The target is a type II toxin-antitoxin system PemK/MazF family toxin from Planctomycetota: MPSTTTCKTGDVVLVRFPFTDLTTHKRRPVLVVSPNEFSARHGDIVIVPLTSRAQGREFQLDKWREAGLINPTWLKALIATVAESLVEKRLGSLHPKDEGKVASVLGTLIEAKFIG

The starting nanobody, numbered sequentially rather than by an antibody scheme: EVQLQASGGGLVQAGGSLRLSCAASGRTISEDSNAWFRQAPGKEREFVTAIRGGSGYTSYTDSVKGRFTISRDNAKNTVYLEMNSLKPEDTAVYYCATSDEGWWTDTVEEDDFDYWGQGTQVTVSS

In silico complex, binder last:
């Protein structure tokens, strides 16, 4: 069906979702970290929000331009599940050089014993 | 309470210049992205220009490139729009806007901004 709304693991996409501040529904970039089969079965994606406000070096994407972002960009230490229907646009995909940073951030959010 | 006060509009002949100011209160805008939009009679409000917080990177709609300059004075918490070589087509109410994240695509949209001024009228006569 419409492939423009289908997200893949590692995609960088814009969503309209009030993350932690819950005050507005602005367009915000997020990284899709869920497996492709998760979205196919559930119509949802698991995401890590991105921000242009500095969060510390360990959160900074080194290859943010290559990922389709136009700002120096940091990962937020936050994880959420959102409806795939909230995706407005695909900007690009995470550069492989930044995969280690994403893994580290996720490792701080999820206890290892809960990962099979 | 956040307020943006746009001023400096007026009547000017084609080819003339104006400088608009947008003074912010209730919020420090030095880390914010700031923008100017305009709405001509009977038309949708459209993007004119924006400046990104921190870096100072600027974006301009094509019709104003080379004629308009966005800038800011962080000590005065104020954003400016310097307009030169004005044309009758520039006649509009000009609105300033600000947000903490700004924009993320090559298209700057109204939904990228949280706080809006009331606008200032610019009228360019032929």

Every structure and outcome here comes from a computer model's assessment of the interface, not from measurement.

## Round 1: R52K, D100G, E101W

Problem: In the binder's CDR2, R52 hydrogen-bonds to target N71. In CDR3, D100 forms a salt bridge with target K26, while E101 pairs with target R28 and hydrogen-bonds to T51 and S52. What do R52K, D100G and E101W do together?

Solution: The variant is predicted to bind far worse, and the model cannot place it reliably. Removing two acids from beside a basic surface is a plausible cause.

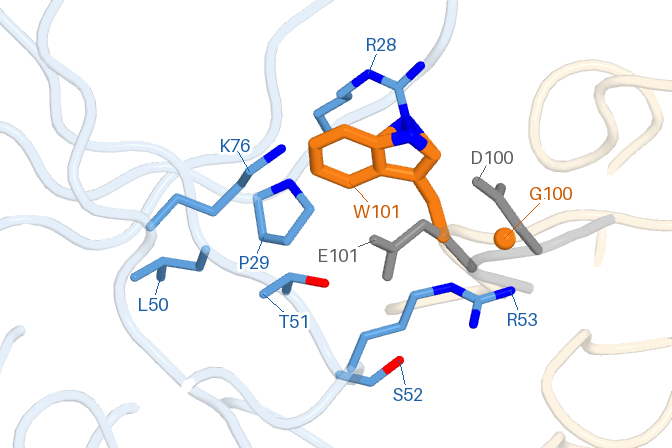
Binder changes E101W and D100G near target R28, T51 and S52, with old side chains gray, new ones orange and target residues blue. Here and below, any dashes link polar atoms that lie close in one sampled model; some don't hold up in repeat predictions, and the text doesn't count them.

## Round 2: D100W, W104V, E109R

Problem: Binder W104 rests against target L14, P29, T51, S52, L69 and N71. Binder E109 pairs with target R16 and R27, and D100 with K26. How does CDR3 respond to D100W, W104V and E109R?

Solution: It underperforms badly in silico, with no dependable binding mode. Valine probably covers too little of the tryptophan's patch, and the new arginine would face like charges, but the effects cannot be separated.

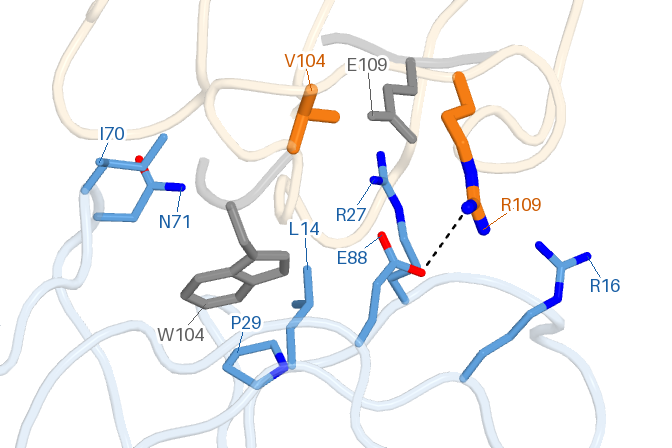
W104V and E109R beside target L14, R16, R27 and P29.

## Round 3: D100S, E101W, D111N

Problem: Binder D100, E101 and D111 form salt bridges with target K26, R28 and R16, respectively. What follows from D100S, E101W and D111N?

Solution: Predicted affinity falls sharply, and the pose becomes uncertain. E101W is shared with round 1, making it a suspect, although all three changes remove negative charge.

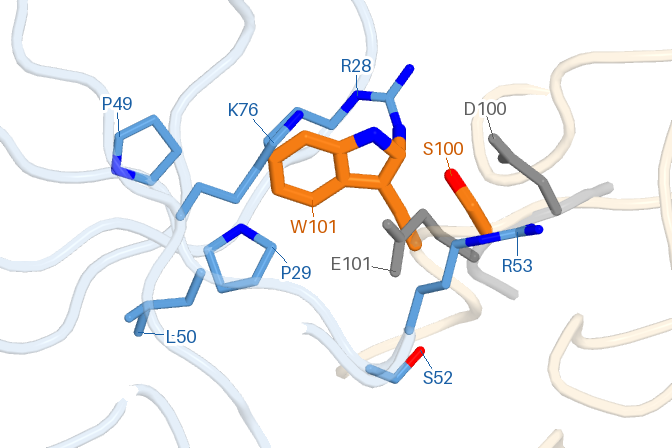
E101W and D100S near target R28, S52 and R53.

## Round 4: I29S

Problem: Binder I29, in CDR1, has no lasting contact with the target. Does I29S matter?

Solution: The change is expected to enhance affinity and is carried forward. The serine hydrogen-bonds to target R53, so a small polar group seems to make use of a neighbor that isoleucine could not.

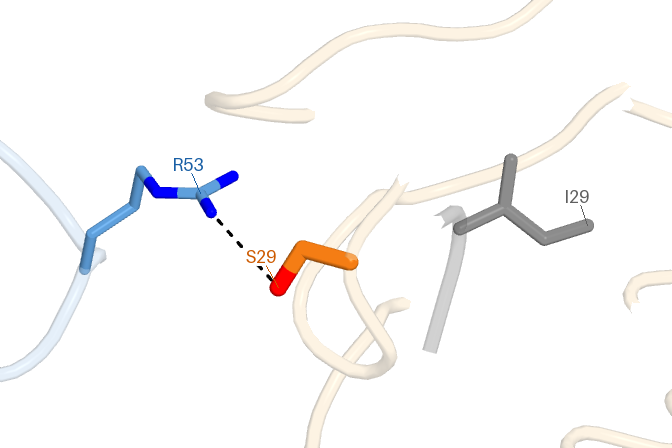
I29S and target R53, with the old binder laid onto the new pose.

## Round 5: D32E, D100N, D112S

Problem: In the best design so far, binder D32 pairs with target R53 and D112 with R27. Binder D100 pairs with K26 and bonds to R53 through its own backbone. What comes of D32E, D100N and D112S?

Solution: The combination is predicted to bind worse and is dropped. E32 only grazes R53, N100 keeps just the backbone bond, and S112 loses touch with the target. Binder E109 also stops packing against R27. Giving up these salt bridges together, with nothing in return, likely explains the decline.

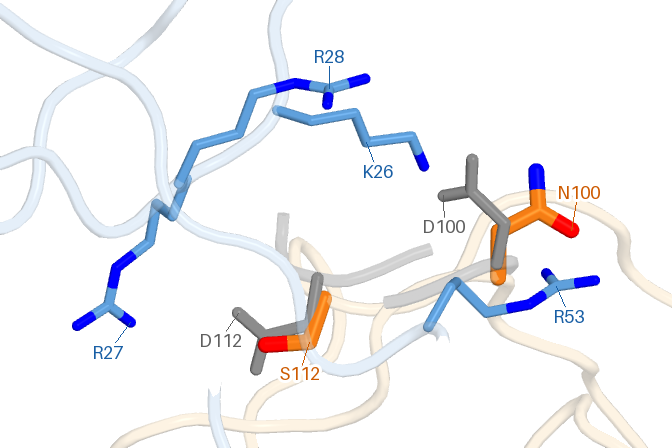
D100N and D112S near target K26, R27 and R53.

## Round 6: W104Q

Problem: Binder W104 spans a partly nonpolar patch that includes target L14, P29 and L69. How does W104Q fare?

Solution: This single change is expected to reduce affinity severely, and no convincing complex emerges. A flexible, polar glutamine presumably cannot replace the broad ring that lies against the leucines and proline.

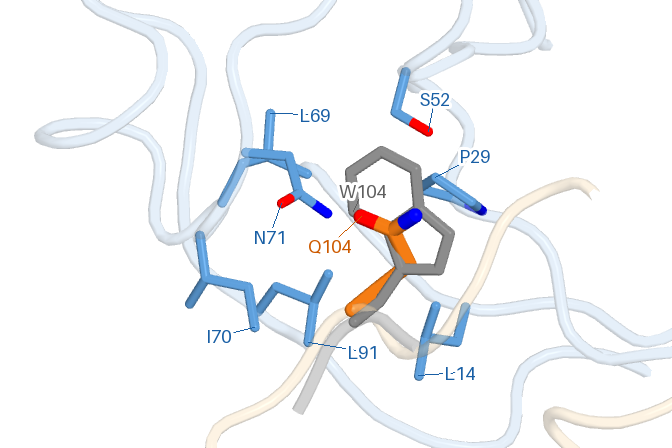
W104Q among target L14, P29, L69 and N71.

## Round 7: D32N, S55T, W103F

Problem: Binder D32 pairs with target R53, S55 in CDR2 has no consistent partner, and the backbone of W103 bonds to target N71. What is the effect of D32N, S55T and W103F?

Solution: The variant outperforms in silico and becomes the best design so far. Binder T55 hydrogen-bonds to target N71 and nestles against it and P72, while binder F103 and Y57 both meet target I70. A closer fit around this target loop seems to outweigh losses that include the bonds from binder positions 29 and 32 to R53. No single change can claim the gain.

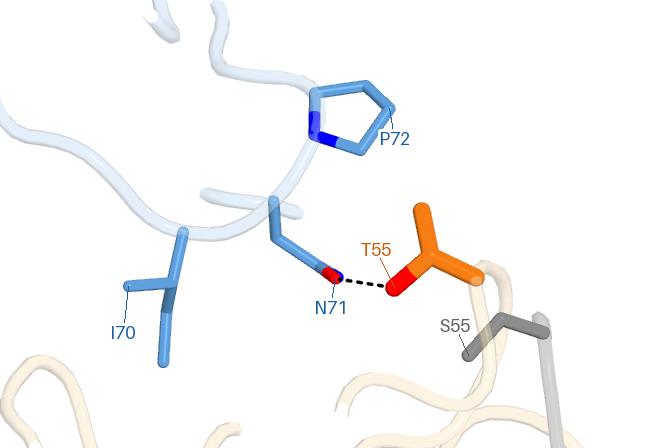
S55T beside target I70, N71 and P72.

## Round 8: G53L, T105D, T107N, D111S

Problem: The backbones of binder G53 and T107 bond to target N71 and R27, respectively. Binder T105 leans on target K89, and D111 now only skims R16, H25 and K26. What happens with G53L, T105D, T107N and D111S?

Solution: Binding is predicted to improve, and all four changes stay. D105 forms salt bridges with target R27 and K89, S111 bonds to the backbone of target H25, and N107 keeps the backbone bond. L53 has no regular contact. Placing an acid between two basic residues is an attractive explanation, though binder N32, D100 and E101 also gain bonds to target S52.

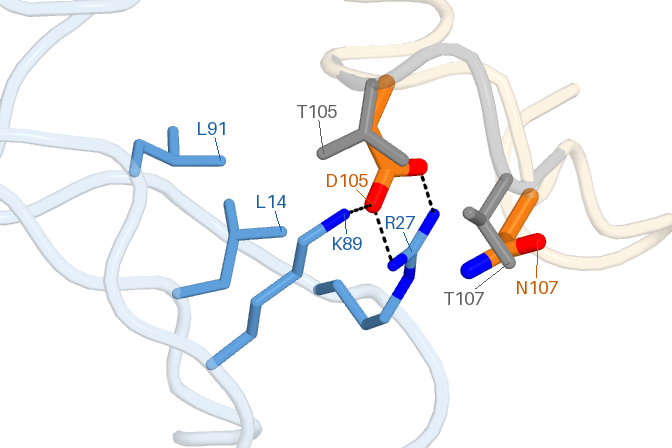
T105D and T107N near target R27 and K89.

## Round 9: D100I, D105S

Problem: Binder D100 now pairs with target R53, and D105 with R27 and K89. Where do D100I and D105S lead?

Solution: They lead to weaker predicted binding and are discarded. I100 still lies against R53 and S105 against K89, but the salt bridges are gone. This suggests that charge adds something beyond shape at one or both sites.

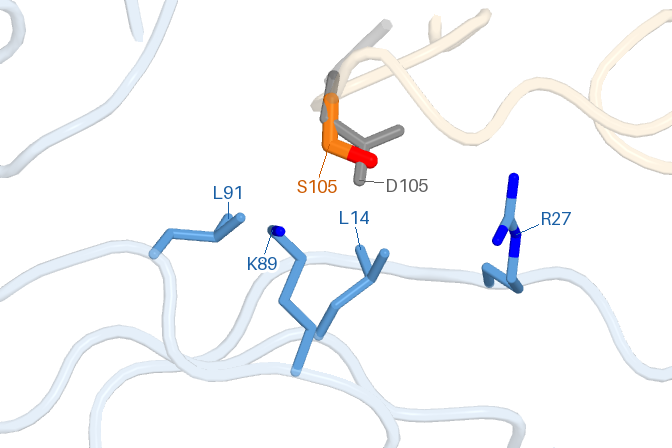
D105S near target R27 and K89.

## Round 10: E101R

Problem: Binder E101 hydrogen-bonds to target T51 and S52, including the serine's backbone. What does E101R do?

Solution: The variant underperforms by a wide margin in silico, with no trustworthy pose. Arginine cannot accept hydrogen bonds as glutamate does, and it brings bulk and positive charge near target R28 and R53. Bulk and lost acceptors could also explain the E101W results.

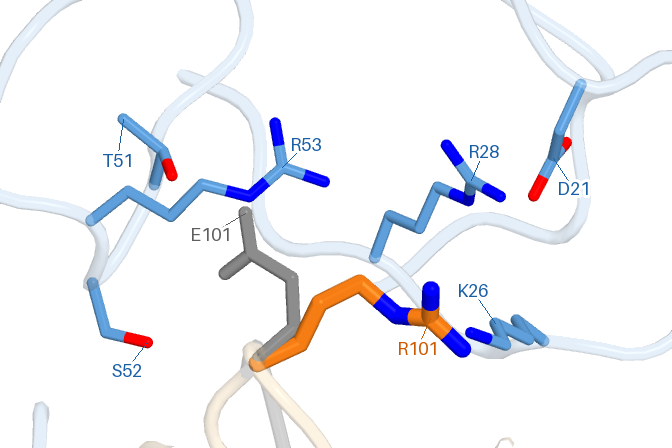
E101R near target R28, T51, S52 and R53, with the variant laid onto the earlier design's pose.

## Round 11: R52Y, Y57T

Problem: Binder R52 bonds to target S52 and lies against N71, while binder Y57 rests on target I70. How do R52Y and Y57T compare?

Solution: The pair is expected to reduce affinity and is set aside. Y52 makes much the same contacts as the arginine, but T57 hardly reaches I70. Binder N32 and D100 lose their bonds to target S52, although binder E31 picks up R53. Poorer coverage of I70 may contribute.

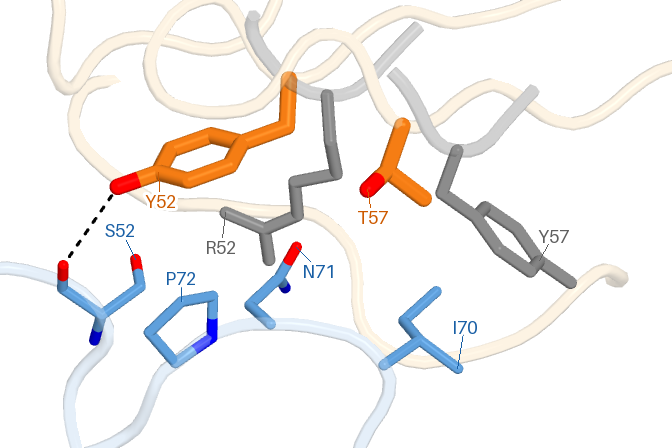
R52Y and Y57T near target S52, I70 and N71.

## Round 12: F103R

Problem: Binder F103 sits against target I70. What is the result of F103R?

Solution: Modelled binding is much worse. R103 makes a backbone bond to target N71, but the packing on I70 disappears, as do bonds from binder N32, R52 and D100 to target S52. This position probably prefers an aromatic ring, like the earlier tryptophan or phenylalanine, to a charged chain.

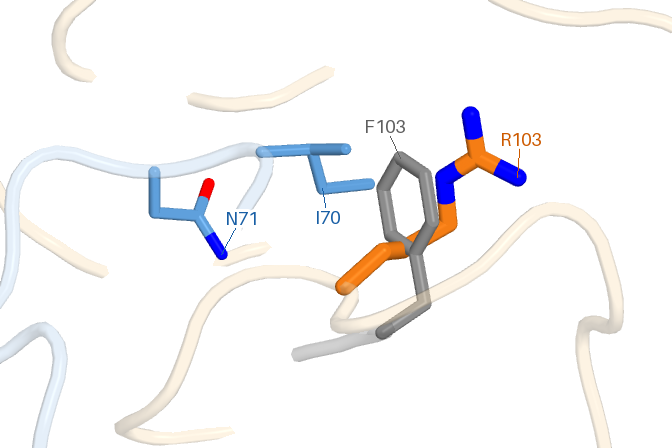
F103R beside target I70 and N71.

## Round 13: R52A, D112Q

Problem: Binder R52 contacts target S52 and N71, whereas D112 by now just brushes target R27. What do R52A and D112Q bring?

Solution: The variant is predicted to bind better, and both changes are kept. Neither new side chain makes much contact. Instead, binder T55 reaches target W64, and the backbones of binder G102 and F103 bond to target S52 and N71, while a few other contacts lapse. Removing the long arginine may let the loops settle, but D112Q could contribute too.

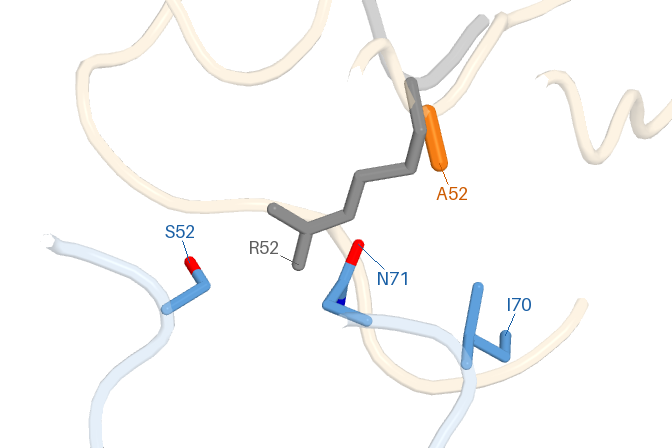
R52A near target S52, I70 and N71.

## Round 14: G102K

Problem: Binder G102 bonds through its backbone to target S52. How does G102K affect the interface?

Solution: It underperforms in silico, so glycine stays. The lysine presses against target S52 and N71, but the backbone bond is lost, and binder T55 lets go of W64 and the I70 backbone. A long side chain here seems to nudge its neighbors out of place.

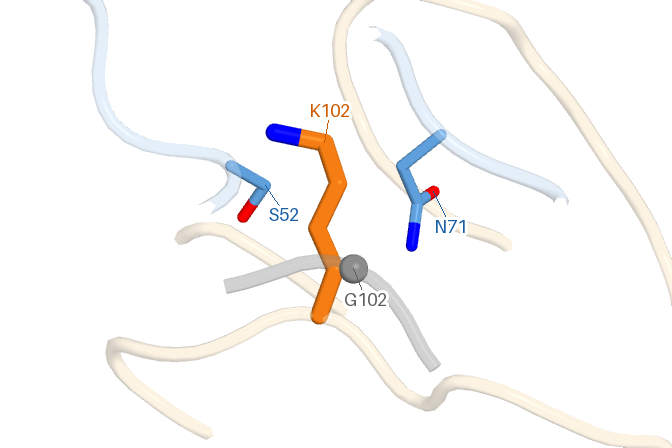
G102K beside target S52 and N71.

## Round 15: A52G, G54R, E101D, W104N

Problem: Binder A52 and G54 lightly touch the target loop from I70 to P72. Binder E101 bonds to target T51 and S52, and W104 covers the patch around L14. What about A52G, G54R, E101D and W104N?

Solution: A steep drop in affinity is expected, and the model finds no credible arrangement. Given round 6, losing the tryptophan could be enough, so this says little about the other changes.

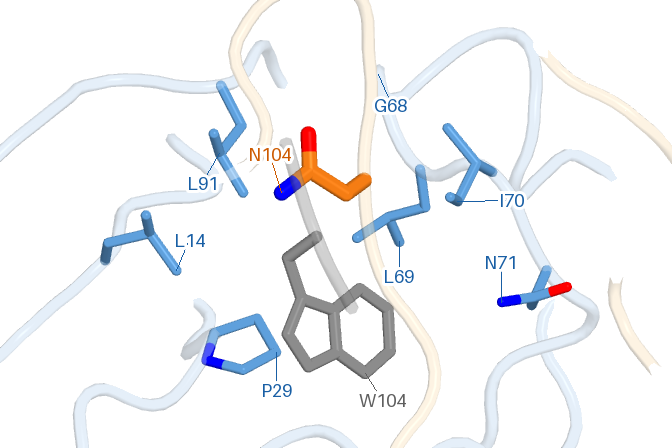
W104N among target L14, P29, L69 and N71.

## Round 16: A52S

Problem: Binder A52 makes only glancing contact with target I70 and N71. Does A52S make a difference?

Solution: Predicted binding is essentially unchanged, and alanine remains. The new serine hydrogen-bonds to target N71, but that may merely replace a bond to water.

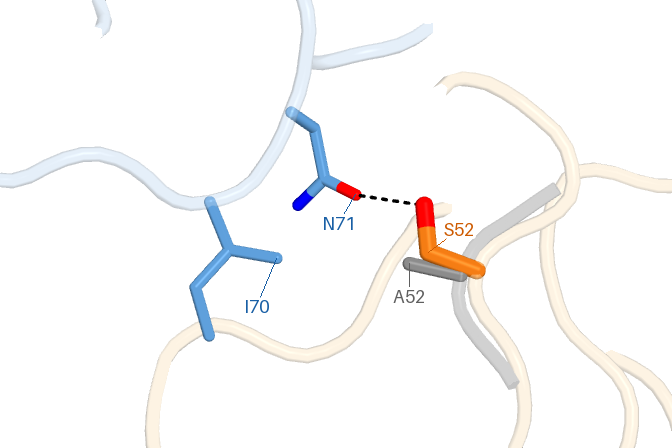
A52S beside target I70 and N71.

## Round 17: A52S, N107V

Problem: Binder A52 sits at the edge of target I70 and N71, and the backbone of binder N107 bonds to target R27. What if A52S is combined with N107V?

Solution: The variant performs on a par in silico and is not adopted. The serine again bonds to N71, and V107 preserves the bond to R27. Threonine, asparagine and valine all make this backbone contact, so the side chain appears to matter little.

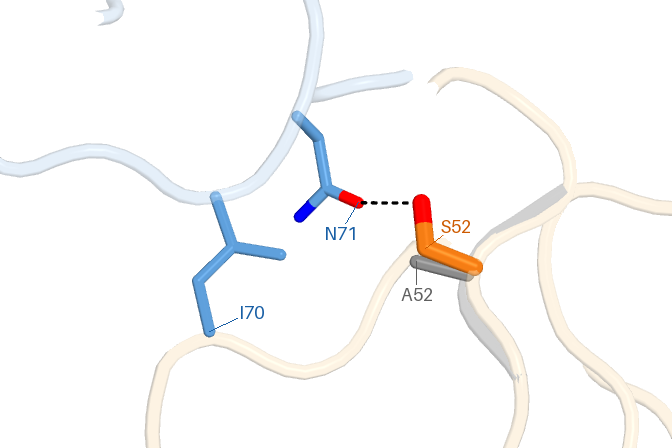
A52S with target I70 and N71.

## What this target wants

The best design overall comes from round 13 and carries I29S, D32N, R52A, G53L, S55T, W103F, T105D, T107N, D111S and D112Q. It is predicted to bind far better than the start, with a confidently modelled interface.

Its sequence: EVQLQASGGGLVQAGGSLRLSCAASGRTSSENSNAWFRQAPGKEREFVTAIALGTGYTSYTDSVKGRFTISRDNAKNTVYLEMNSLKPEDTAVYYCATSDEGFWDDNVEESQFDYWGQGTQVTVSS

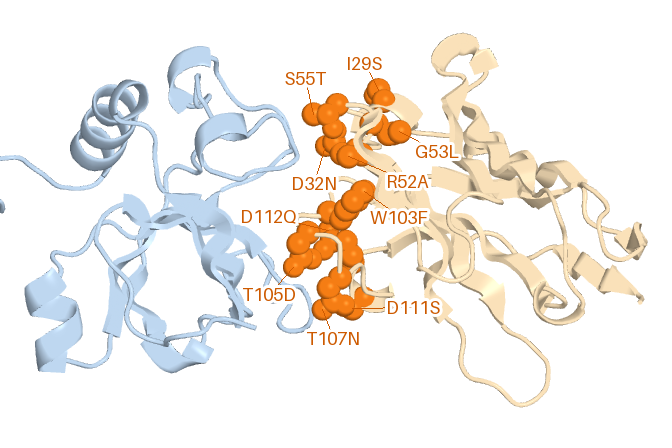
The final complex, with the target pale blue, the binder pale orange and side chains that differ from the start as orange spheres.

The predictions favor a CDR3 built around binder E101, which bonds to target T51 and S52, and W104, which covers L14, P29 and L69. Between them, they favor glycine at 102 and an aromatic ring at 103 against target I70.

Around this core, the modelled interface pairs acids with basic target residues: binder D100 with R53, D105 with R27 and K89, E109 with R16 and R27, and D114 with K26. Not every acid is needed, since the best design has neutral residues at 32, 111 and 112.

In CDR2, the predictions lean toward a small residue at 52, threonine at 55 and tyrosine at 57, facing target W64, I70 and N71, though the evidence comes mostly from combined changes. They argue against positive charges at binder positions 101 to 103, smaller replacements for W104, and removing several salt bridges at once.